# Substitutions in a nanobody against a bacterial carrier domain-containing protein

The target is a bacterial carrier domain-containing protein.

Target sequence: MNSETIDSRVIGALREIAPEIEDEELSSDVPLRDQVDLDSMDWLNFLVRLHAVFGVDIPESDYATLVTVEDIVEYIASQTHT

Starting nanobody, numbered sequentially along the chain: QVQLVESGGGLVQAGGSLRLSCAASGIVIEYYDMAWYRQDPGKQRALVARINRDGGTNYDDSVKGRFTISRDNAKNTVHLQMNSLKPEDTAVYYCNAYKPSIGLNYWGQGTQVTVSS

In silico complex, binder last:
């Protein structure tokens, strides 16, 4: 799975948690929580959704490394051996 | 990883020319709207030129007739030919890739263009 496909699915998962972002432009290199108003539960639900969408395990020890869309896409790409 | 790497900036005399290049990796630019933005210190990035996936172009009025954006999908590159440069063109120039279906922008690190009088 290439990065282009992963980014669309990541944003899709985010839109399921925070539908209000459909009208927003996002930057891939800015902290996601600075661009989208997610509380701690929303953030956790988003990470759980990524596990469901991509079939990847994301251990809690890695949560802090997933800051930007770029971070998330690269993490998933590394786990799916694309 | 997605990377947009600009090159071709530098110092040039007013009236001169520069050609900026943007090499993309991790995306296939054929599926993206590509653009050049520029940023003066303390200001927001401003659109300079855009080239859509189908080849349609838009230019800021201040650069029309002087700058030309082009894309080479086979080489995964975008170019900005800058002619008749003026001191007010001095800025950091950023390559941008935009995917409209998901509202996501990718940005380069920028290349400095300085036009001396």
């Amino acid at each position: 799975m290439n990065s282009e496909t992963i980014d669309s699915r990541v944003i899709g998962a985010l839109r399921e948690i925070a539908p209000e972002i459909e009208d927003e432009e996002l930057s891939s290199d800015v902290p996601l929580r600075d661009q989208v108003d997610l509380d701690s539960m929303d953030w956790l639900n988003f990470l759980v959704r990524l596990h469901a969408v991509f079939g990847v395990d994301i251990p809690e020890s890695d949560y802090a490394t997933l800051v930007t869309v770029e971070d998330i896409v690269e993490y998933i790409a590394s786990q799916t051996h694309t | 990883q997605v990377q947009l790497v600009e090159s071709g900036g530098g110092l040039v005399q007013a009236g001169g020319s520069l050609r900026l290049s943007c090499a993309a990796s991790g995306i296939v630019i054929e599926y993206y709207d590509m653009a050049w933005y520029r940023q003066d210190p303390g200001k927001q990035r401003a659109l300079v030129a855009r080239i859509n996936r189908d080849g349609g172009t838009n230019y800021d009025d201040s650069v029309k007739g002087r700058f030309t954006i082009s894309r080479d999908n086979a080489k995964n590159t975008v170019h900005l030919q800058m002619n008749s440069l003026k001191p007010e063109d001095t800025a950091v120039y950023y390559c941008n890739a935009y995917k409209p279906s998901i509202g996501l922008n990718y940005w380069g690190q920028g290349t400095q263009v300085t036009v001396s009088s």

All structures and binding effects described here come from computation, not measurement.

## Lysine at 98, glycine at 105

The first variant has lysine in place of Tyr98 and glycine in place of Asn105, both in the binder's CDR3 loop. It is less likely to bind than the starting design, by the model. Neither has a reliable pose on the target, so contacts cannot explain the difference.

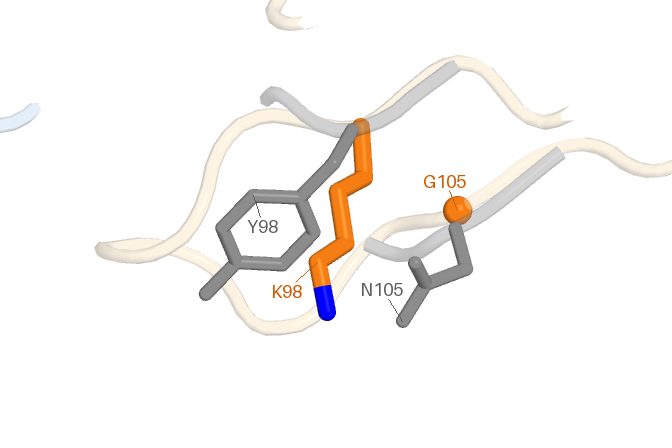
Lys98 and Gly105 with the old binder overlaid, old side chains gray and new ones orange; target residues, blue in these close-ups, are too distant to appear. Here and below, any dashes link polar atoms that lie close in one sampled model; the description keeps to bonds found in a majority of the models.

## Tryptophan at 98, glutamine at 104

Tryptophan in place of Tyr98, with glutamine in place of Leu104, is a predicted loss against the starting design. One substitution enlarges a ring and the other makes a hydrophobic position polar, but there is still no defined interface to interpret.

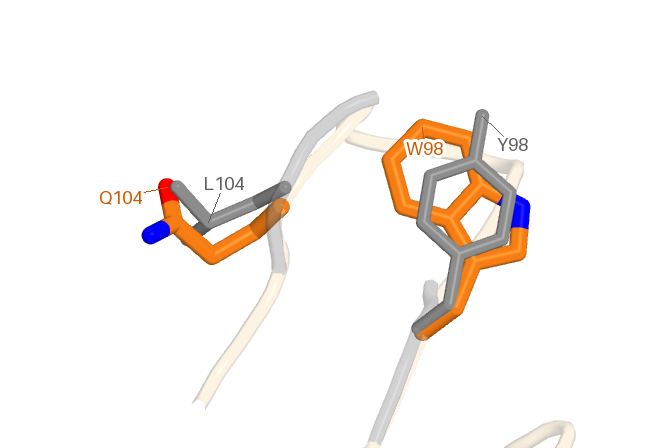
Trp98 and Gln104 with the old binder overlaid and no target residue nearby.

## Threonine at 98, histidine at 102

Threonine in place of Tyr98 and histidine in place of Ile102 are together expected to hurt. The binder's placement remains uncertain, and the starting design stays the best so far.

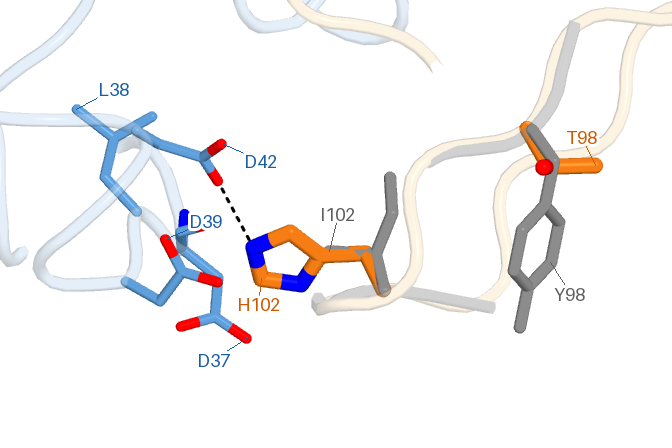
Thr98 and His102 with the old binder overlaid, near target Asp37, Leu38, Asp39 and Asp42.

## Glutamine at 32, arginine at 103

With glutamine in place of Tyr32 in CDR1 and arginine in place of Gly103 in CDR3, the variant is expected to be a much stronger binder. A well-defined pose appears. Arg103 lies along the target's acidic loop residues Asp23, Glu24 and Glu25, donates a hydrogen bond to the backbone of target Glu22, and pairs its own backbone with that of target Leu26.

A long, positive side chain plausibly suits this acidic stretch, despite the like charge of target Arg15 nearby. Gln32 makes no lasting contact, although an indirect contribution cannot be excluded. Both substitutions are carried forward.

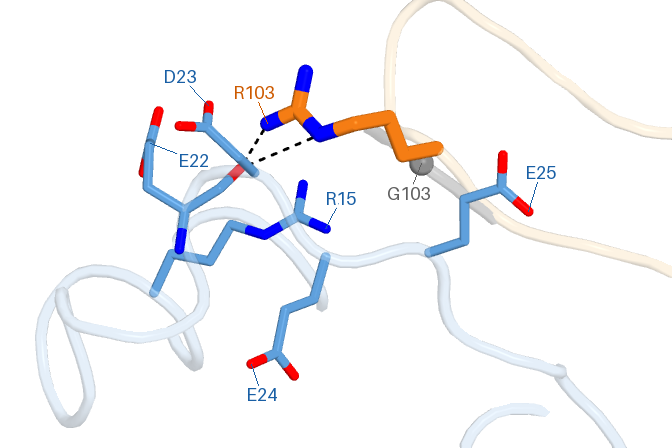
Arginine in place of Gly103, beside target Arg15 and Glu22 to Glu25.

## Isoleucine at 101, histidine at 105

Isoleucine in place of Ser101 and histidine in place of Asn105 bring a predicted gain. Ser101 had no steady partner, and Ile101 only grazes target Arg15. His105 preserves the backbone pairing with target Leu26 and Ser28. It gives up the asparagine's additional bond to the Leu26 backbone and its contact with target Ser27, but forms a hydrogen bond to target Glu25.

The binder's Tyr98 now also bonds to Glu25, and its Leu104 reaches target Val69. Better engagement of Glu25 may explain the gain, though the substitutions are not tested separately. This becomes the best design so far.

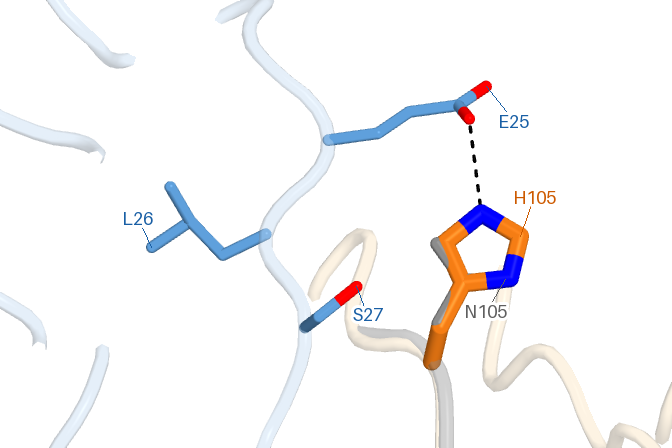
Histidine in place of Asn105, with target Glu25, Leu26 and Ser27.

## Leucine at 101, serine at 103

Leucine in place of Ile101 and serine in place of Arg103 leave predicted binding about the same. Ser103 retains the backbone pairing with target Leu26 but not the packing along the acidic loop, and binder Tyr98 loses its bond to target Glu25. In return, Leu101 gains a backbone hydrogen bond to target Arg15, and the like charge beside that residue is gone. These effects may cancel, and arginine appears not to be indispensable. The variant is not kept.

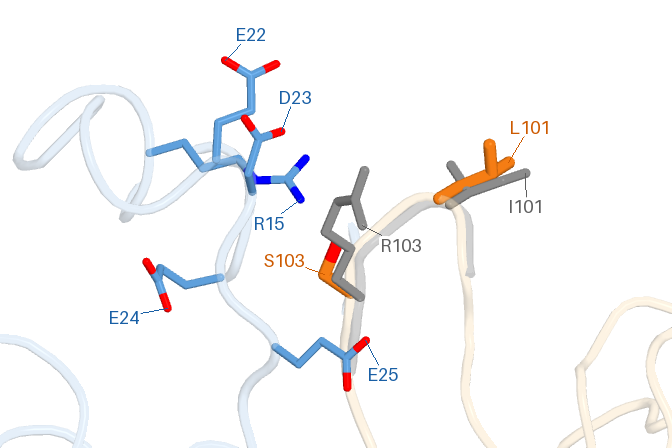
Leu101 and Ser103, with target Arg15 and Glu22 to Glu25.

## Leucine at 102, glutamate at 103

Leucine in place of Ile102, combined with glutamate in place of Arg103, makes the design far less likely to bind, by the model. No reliable pose survives. Ile102 had rested on Asp7, Ser8 and Ile11 of a target helix, where differently branched leucine may fit less well. Glu103 would also bring a negative charge to the acidic loop, making repulsion a plausible cause.

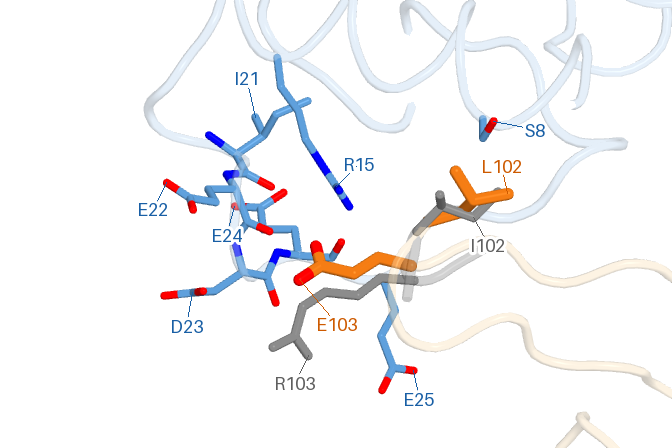
Leu102 and Glu103 laid onto the earlier pose, near target Ser8, Arg15 and Ile21 to Glu25.

## Tryptophan at 98, valine at 104

A variant with tryptophan in place of Tyr98 and valine in place of Leu104 is expected to be a much weaker binder. Trp98 still lies against target Glu25 but lacks the tyrosine's hydrogen bond. Leu104 had touched target Ile11, Leu26, Ser27, Ser28 and Val69, whereas the shorter valine reaches only Ile11 and Ser28. Both losses of contact may contribute.

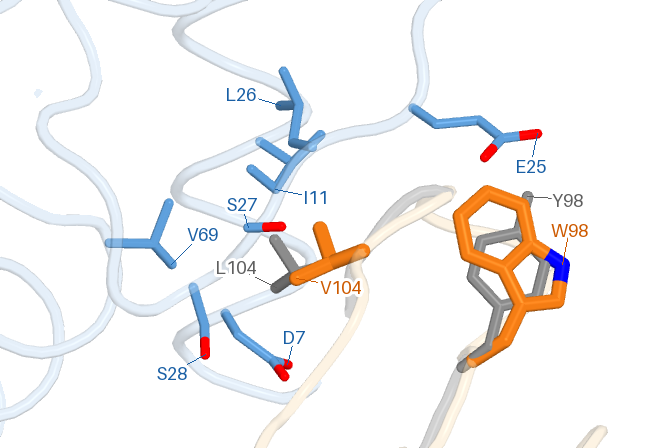
Trp98 and Val104, with target residues including Ile11, Glu25, Leu26 and Val69.

## Glycine at 103, asparagine at 105

Glycine in place of Arg103 and asparagine in place of His105 restore two starting residues, at a large predicted loss. The binder no longer has a settled position. Asn105 was compatible with a defined pose earlier, so suspicion falls mainly on Gly103. Since serine is tolerated there, glycine's flexibility may matter by loosening the backbone that pairs with target Leu26.

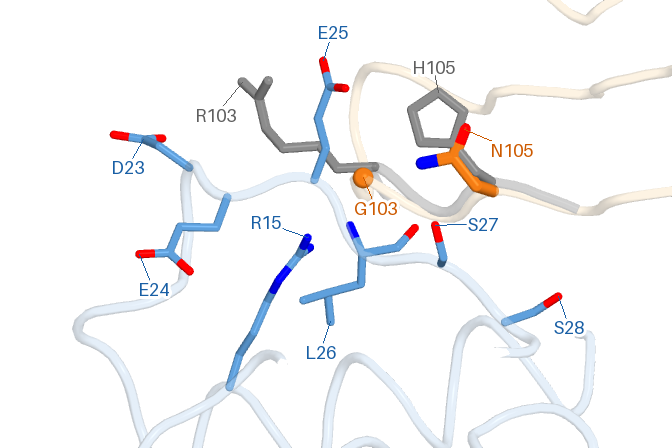
Gly103 and Asn105 laid onto the earlier pose, along target Arg15 and Asp23 to Ser28.

## Tyrosine at 103, histidine at 106

Tyrosine in place of Arg103 and histidine in place of Tyr106 are expected to hurt considerably. Tyr103 keeps the backbone pairing and rests on target Asp23 and Glu25, but loses target Glu24. His106 still bonds to target Asp7 but no longer covers target Ser28, while binder Leu104 picks up contact with Asp7. A bulky ring at 103 or a smaller one at 106 could be responsible.

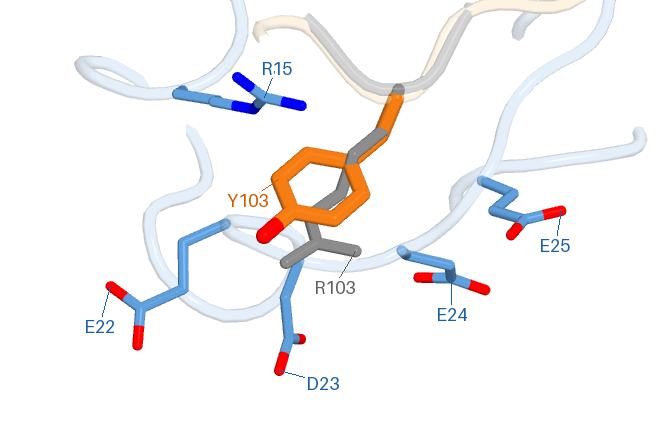
Tyrosine in place of Arg103, with target Arg15 and Glu22 to Glu25.

## Valine at 98, leucine at 106

With valine in place of Tyr98 and leucine in place of Tyr106, binding is much less likely, by the model, and the pose becomes uncertain. The tyrosines had formed hydrogen bonds to target Glu25 and Asp7, respectively. Neither hydrocarbon side chain can do so, which probably leaves both carboxylates less well partnered.

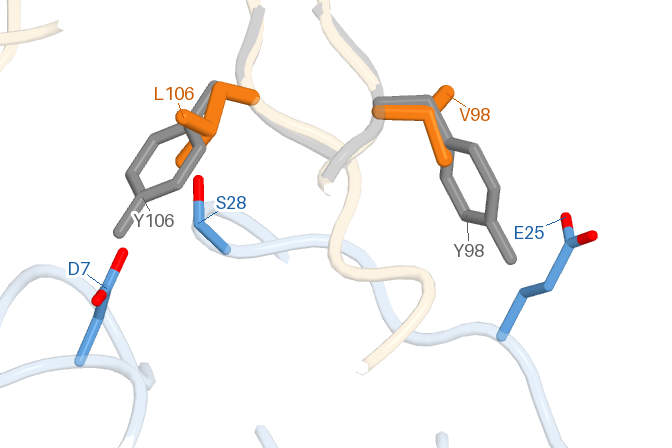
Val98 and Leu106 laid onto the earlier pose, with target Asp7, Glu25 and Ser28.

## Tyrosine at 99

Tyrosine in place of Lys99 is, by itself, a large predicted loss. The lysine had packed against target Asp7 and formed a salt bridge with it. With a neutral ring there, the model finds no dependable pose, suggesting that this charge pair helps anchor CDR3.

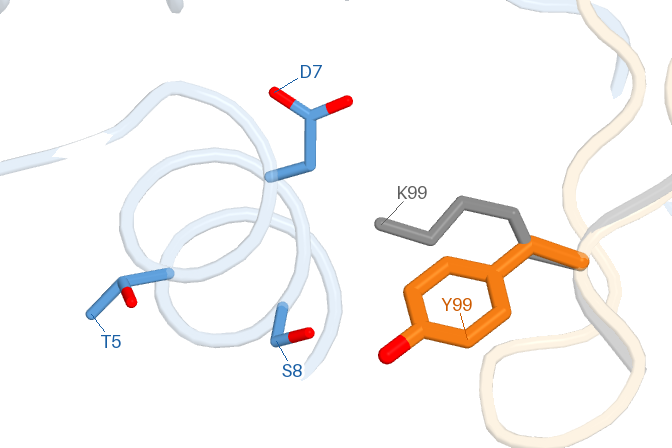
Tyrosine in place of Lys99, near target Thr5, Asp7 and Ser8.

## Valine at 102, phenylalanine at 104

Valine in place of Ile102 and phenylalanine in place of Leu104 are expected to give a far weaker binder. Val102 keeps most of the isoleucine's contacts but loses target Asp7. Phe104 touches the same residues as leucine, and binder His105 even gains packing on target Glu25 and Ser27. These contacts do not readily explain so large a loss, though the rigid ring may fit poorly.

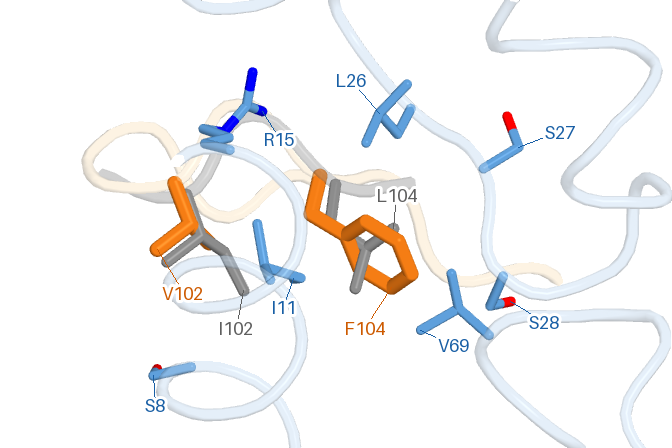
Val102 and Phe104, with target residues including Ser8, Ile11, Leu26 and Val69.

## Valine at 101, glycine at 104

Valine in place of Ile101, together with glycine in place of Leu104, is expected to hurt greatly. The pose is no longer well defined. Ile101 made only marginal contact, so the likelier cause is the removal of the leucine side chain from the hydrophobic patch formed by target Ile11, Leu26 and Val69.

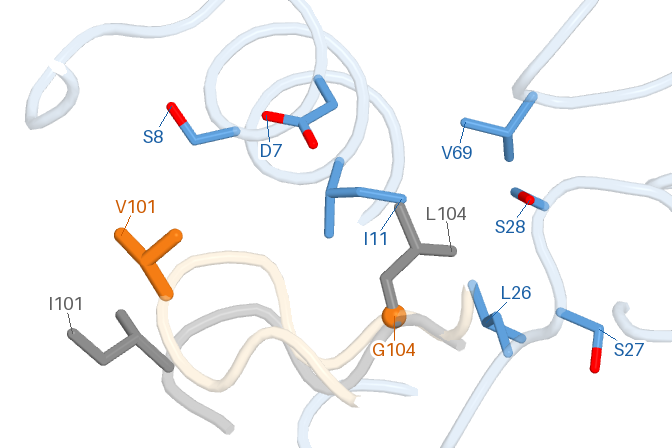
Val101 and Gly104 laid onto the earlier pose, with target residues including Ile11, Leu26 and Val69.

## Proline at 104

Proline in place of Leu104 makes the variant far less likely to bind, by the model, and leaves it without a reliable pose. Proline lacks leucine's reach. It also constrains the chain between binder residues 103 and 105, which may disturb their backbone pairing with the target loop.

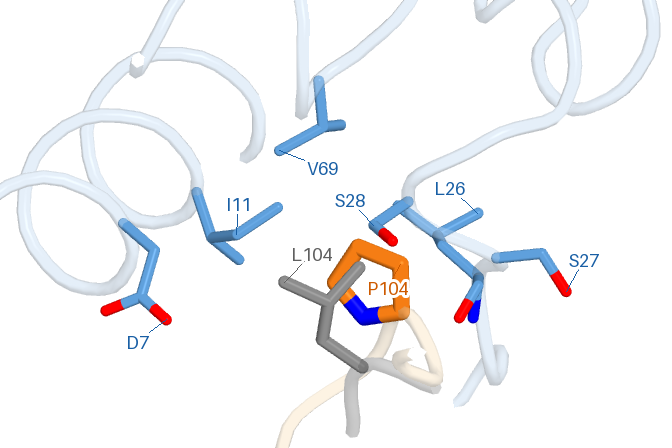
Pro104 laid onto the earlier pose, with target Asp7, Ile11, Leu26 to Ser28 and Val69.

## Phenylalanine at 104, leucine at 106

A large predicted loss follows from phenylalanine in place of Leu104 and leucine in place of Tyr106. The model cannot place this variant with confidence. Leu106 cannot supply the hydrogen bond to target Asp7, and Phe104 may crowd the hydrophobic patch. Each has appeared in another unfavorable pair, but neither is tested alone.

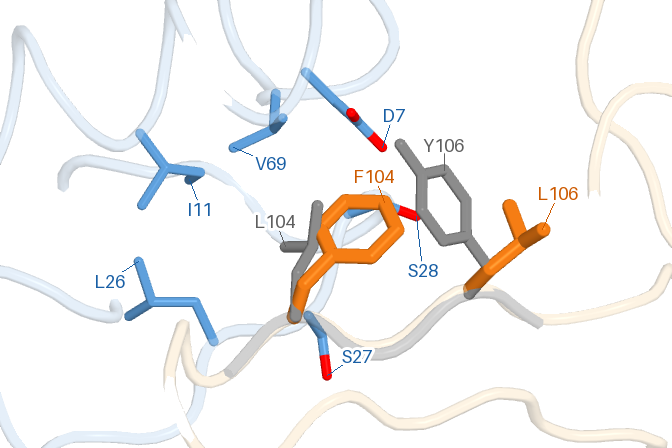
Phe104 and Leu106 laid onto the earlier pose, with target residues including Asp7, Ile11, Ser28 and Val69.

## Arginine at 98

With arginine in place of Tyr98, the variant is expected to be a stronger binder. A salt bridge to target Glu25 replaces the tyrosine's hydrogen bond and packing. In the binder, Arg103 now also bridges to Glu25, Ile101 gains a backbone hydrogen bond to target Arg15, and His105 packs on target Leu26, while Leu104 loses contact with target Ser27.

Charge complementarity is the likely reason for the gain. Lysine at 98 brought no predicted benefit earlier, but it came with Gly105 in a design lacking a defined pose. Arg98 is carried forward.

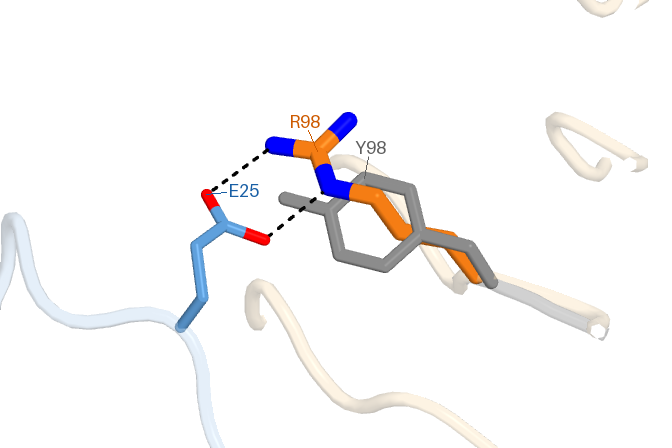
Arginine in place of Tyr98, with target Glu25.

## Valine at 104

Valine in place of Leu104, now as a single substitution, is expected to hurt severely. Leucine had touched target Asp7, Ile11, Leu26, Ser28 and Val69, and without it no dependable pose remains. Valine is also hydrophobic, so the loss probably reflects its shorter reach and different branching.

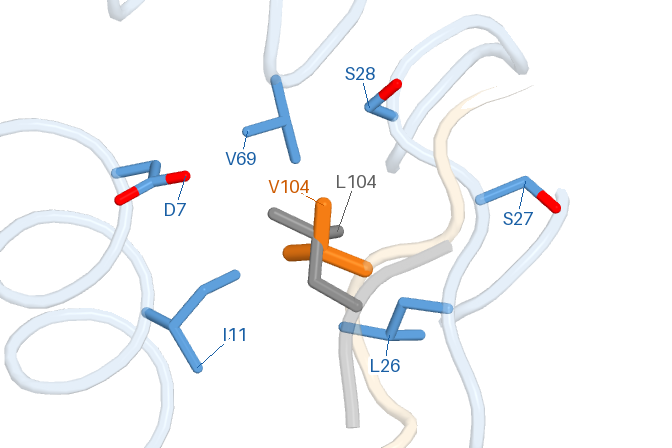
Val104 laid onto the earlier pose, with target Asp7, Ile11, Leu26 to Ser28 and Val69.

## What the target asks of a binder

The best design overall carries Gln32, Arg98, Ile101, Arg103 and His105, and is far more likely to bind than the starting design, by the model.

Final sequence: QVQLVESGGGLVQAGGSLRLSCAASGIVIEYQDMAWYRQDPGKQRALVARINRDGGTNYDDSVKGRFTISRDNAKNTVHLQMNSLKPEDTAVYYCNARKPIIRLHYWGQGTQVTVSS

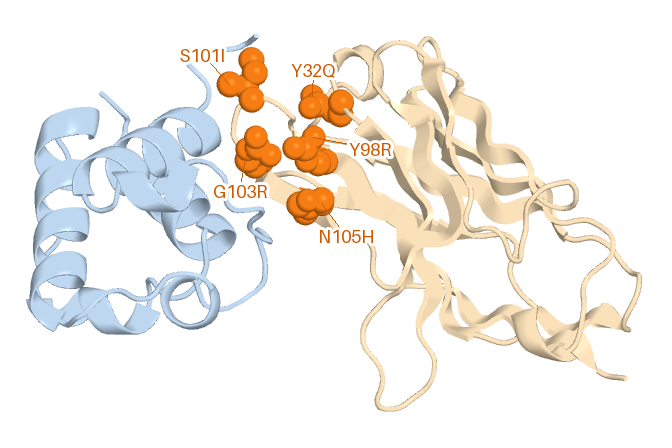
The final complex, with the target pale blue, the binder pale orange and the side chains that differ from the start as orange spheres.

The predictions favor a CDR3 that pairs its backbone, at positions 103 and 105, with target Leu26 and Ser28, while framework Trp107 forms a hydrogen bond to target Ser27. At the center they favor Leu104 on the patch of target Ile11, Leu26 and Val69, with Ile102 against the helix beside it. The binder's backbone at 101 and 102 engages target Arg15.

Around this core, the predictions favor positive charges and hydrogen-bond donors facing the target's carboxylates: Lys99 and Tyr106 for Asp7, and Arg98, Arg103 and His105 for Glu25. Positions 101 and 103 allow some latitude, as the leucine and serine pair shows.

The clearest changes to avoid, each a large predicted loss alone, are valine or proline at 104 and tyrosine in place of Lys99. Evidence from paired substitutions also argues, less firmly, against glycine, glutamate or tyrosine at 103, glycine or phenylalanine at 104, and replacing Ile102 or Tyr106.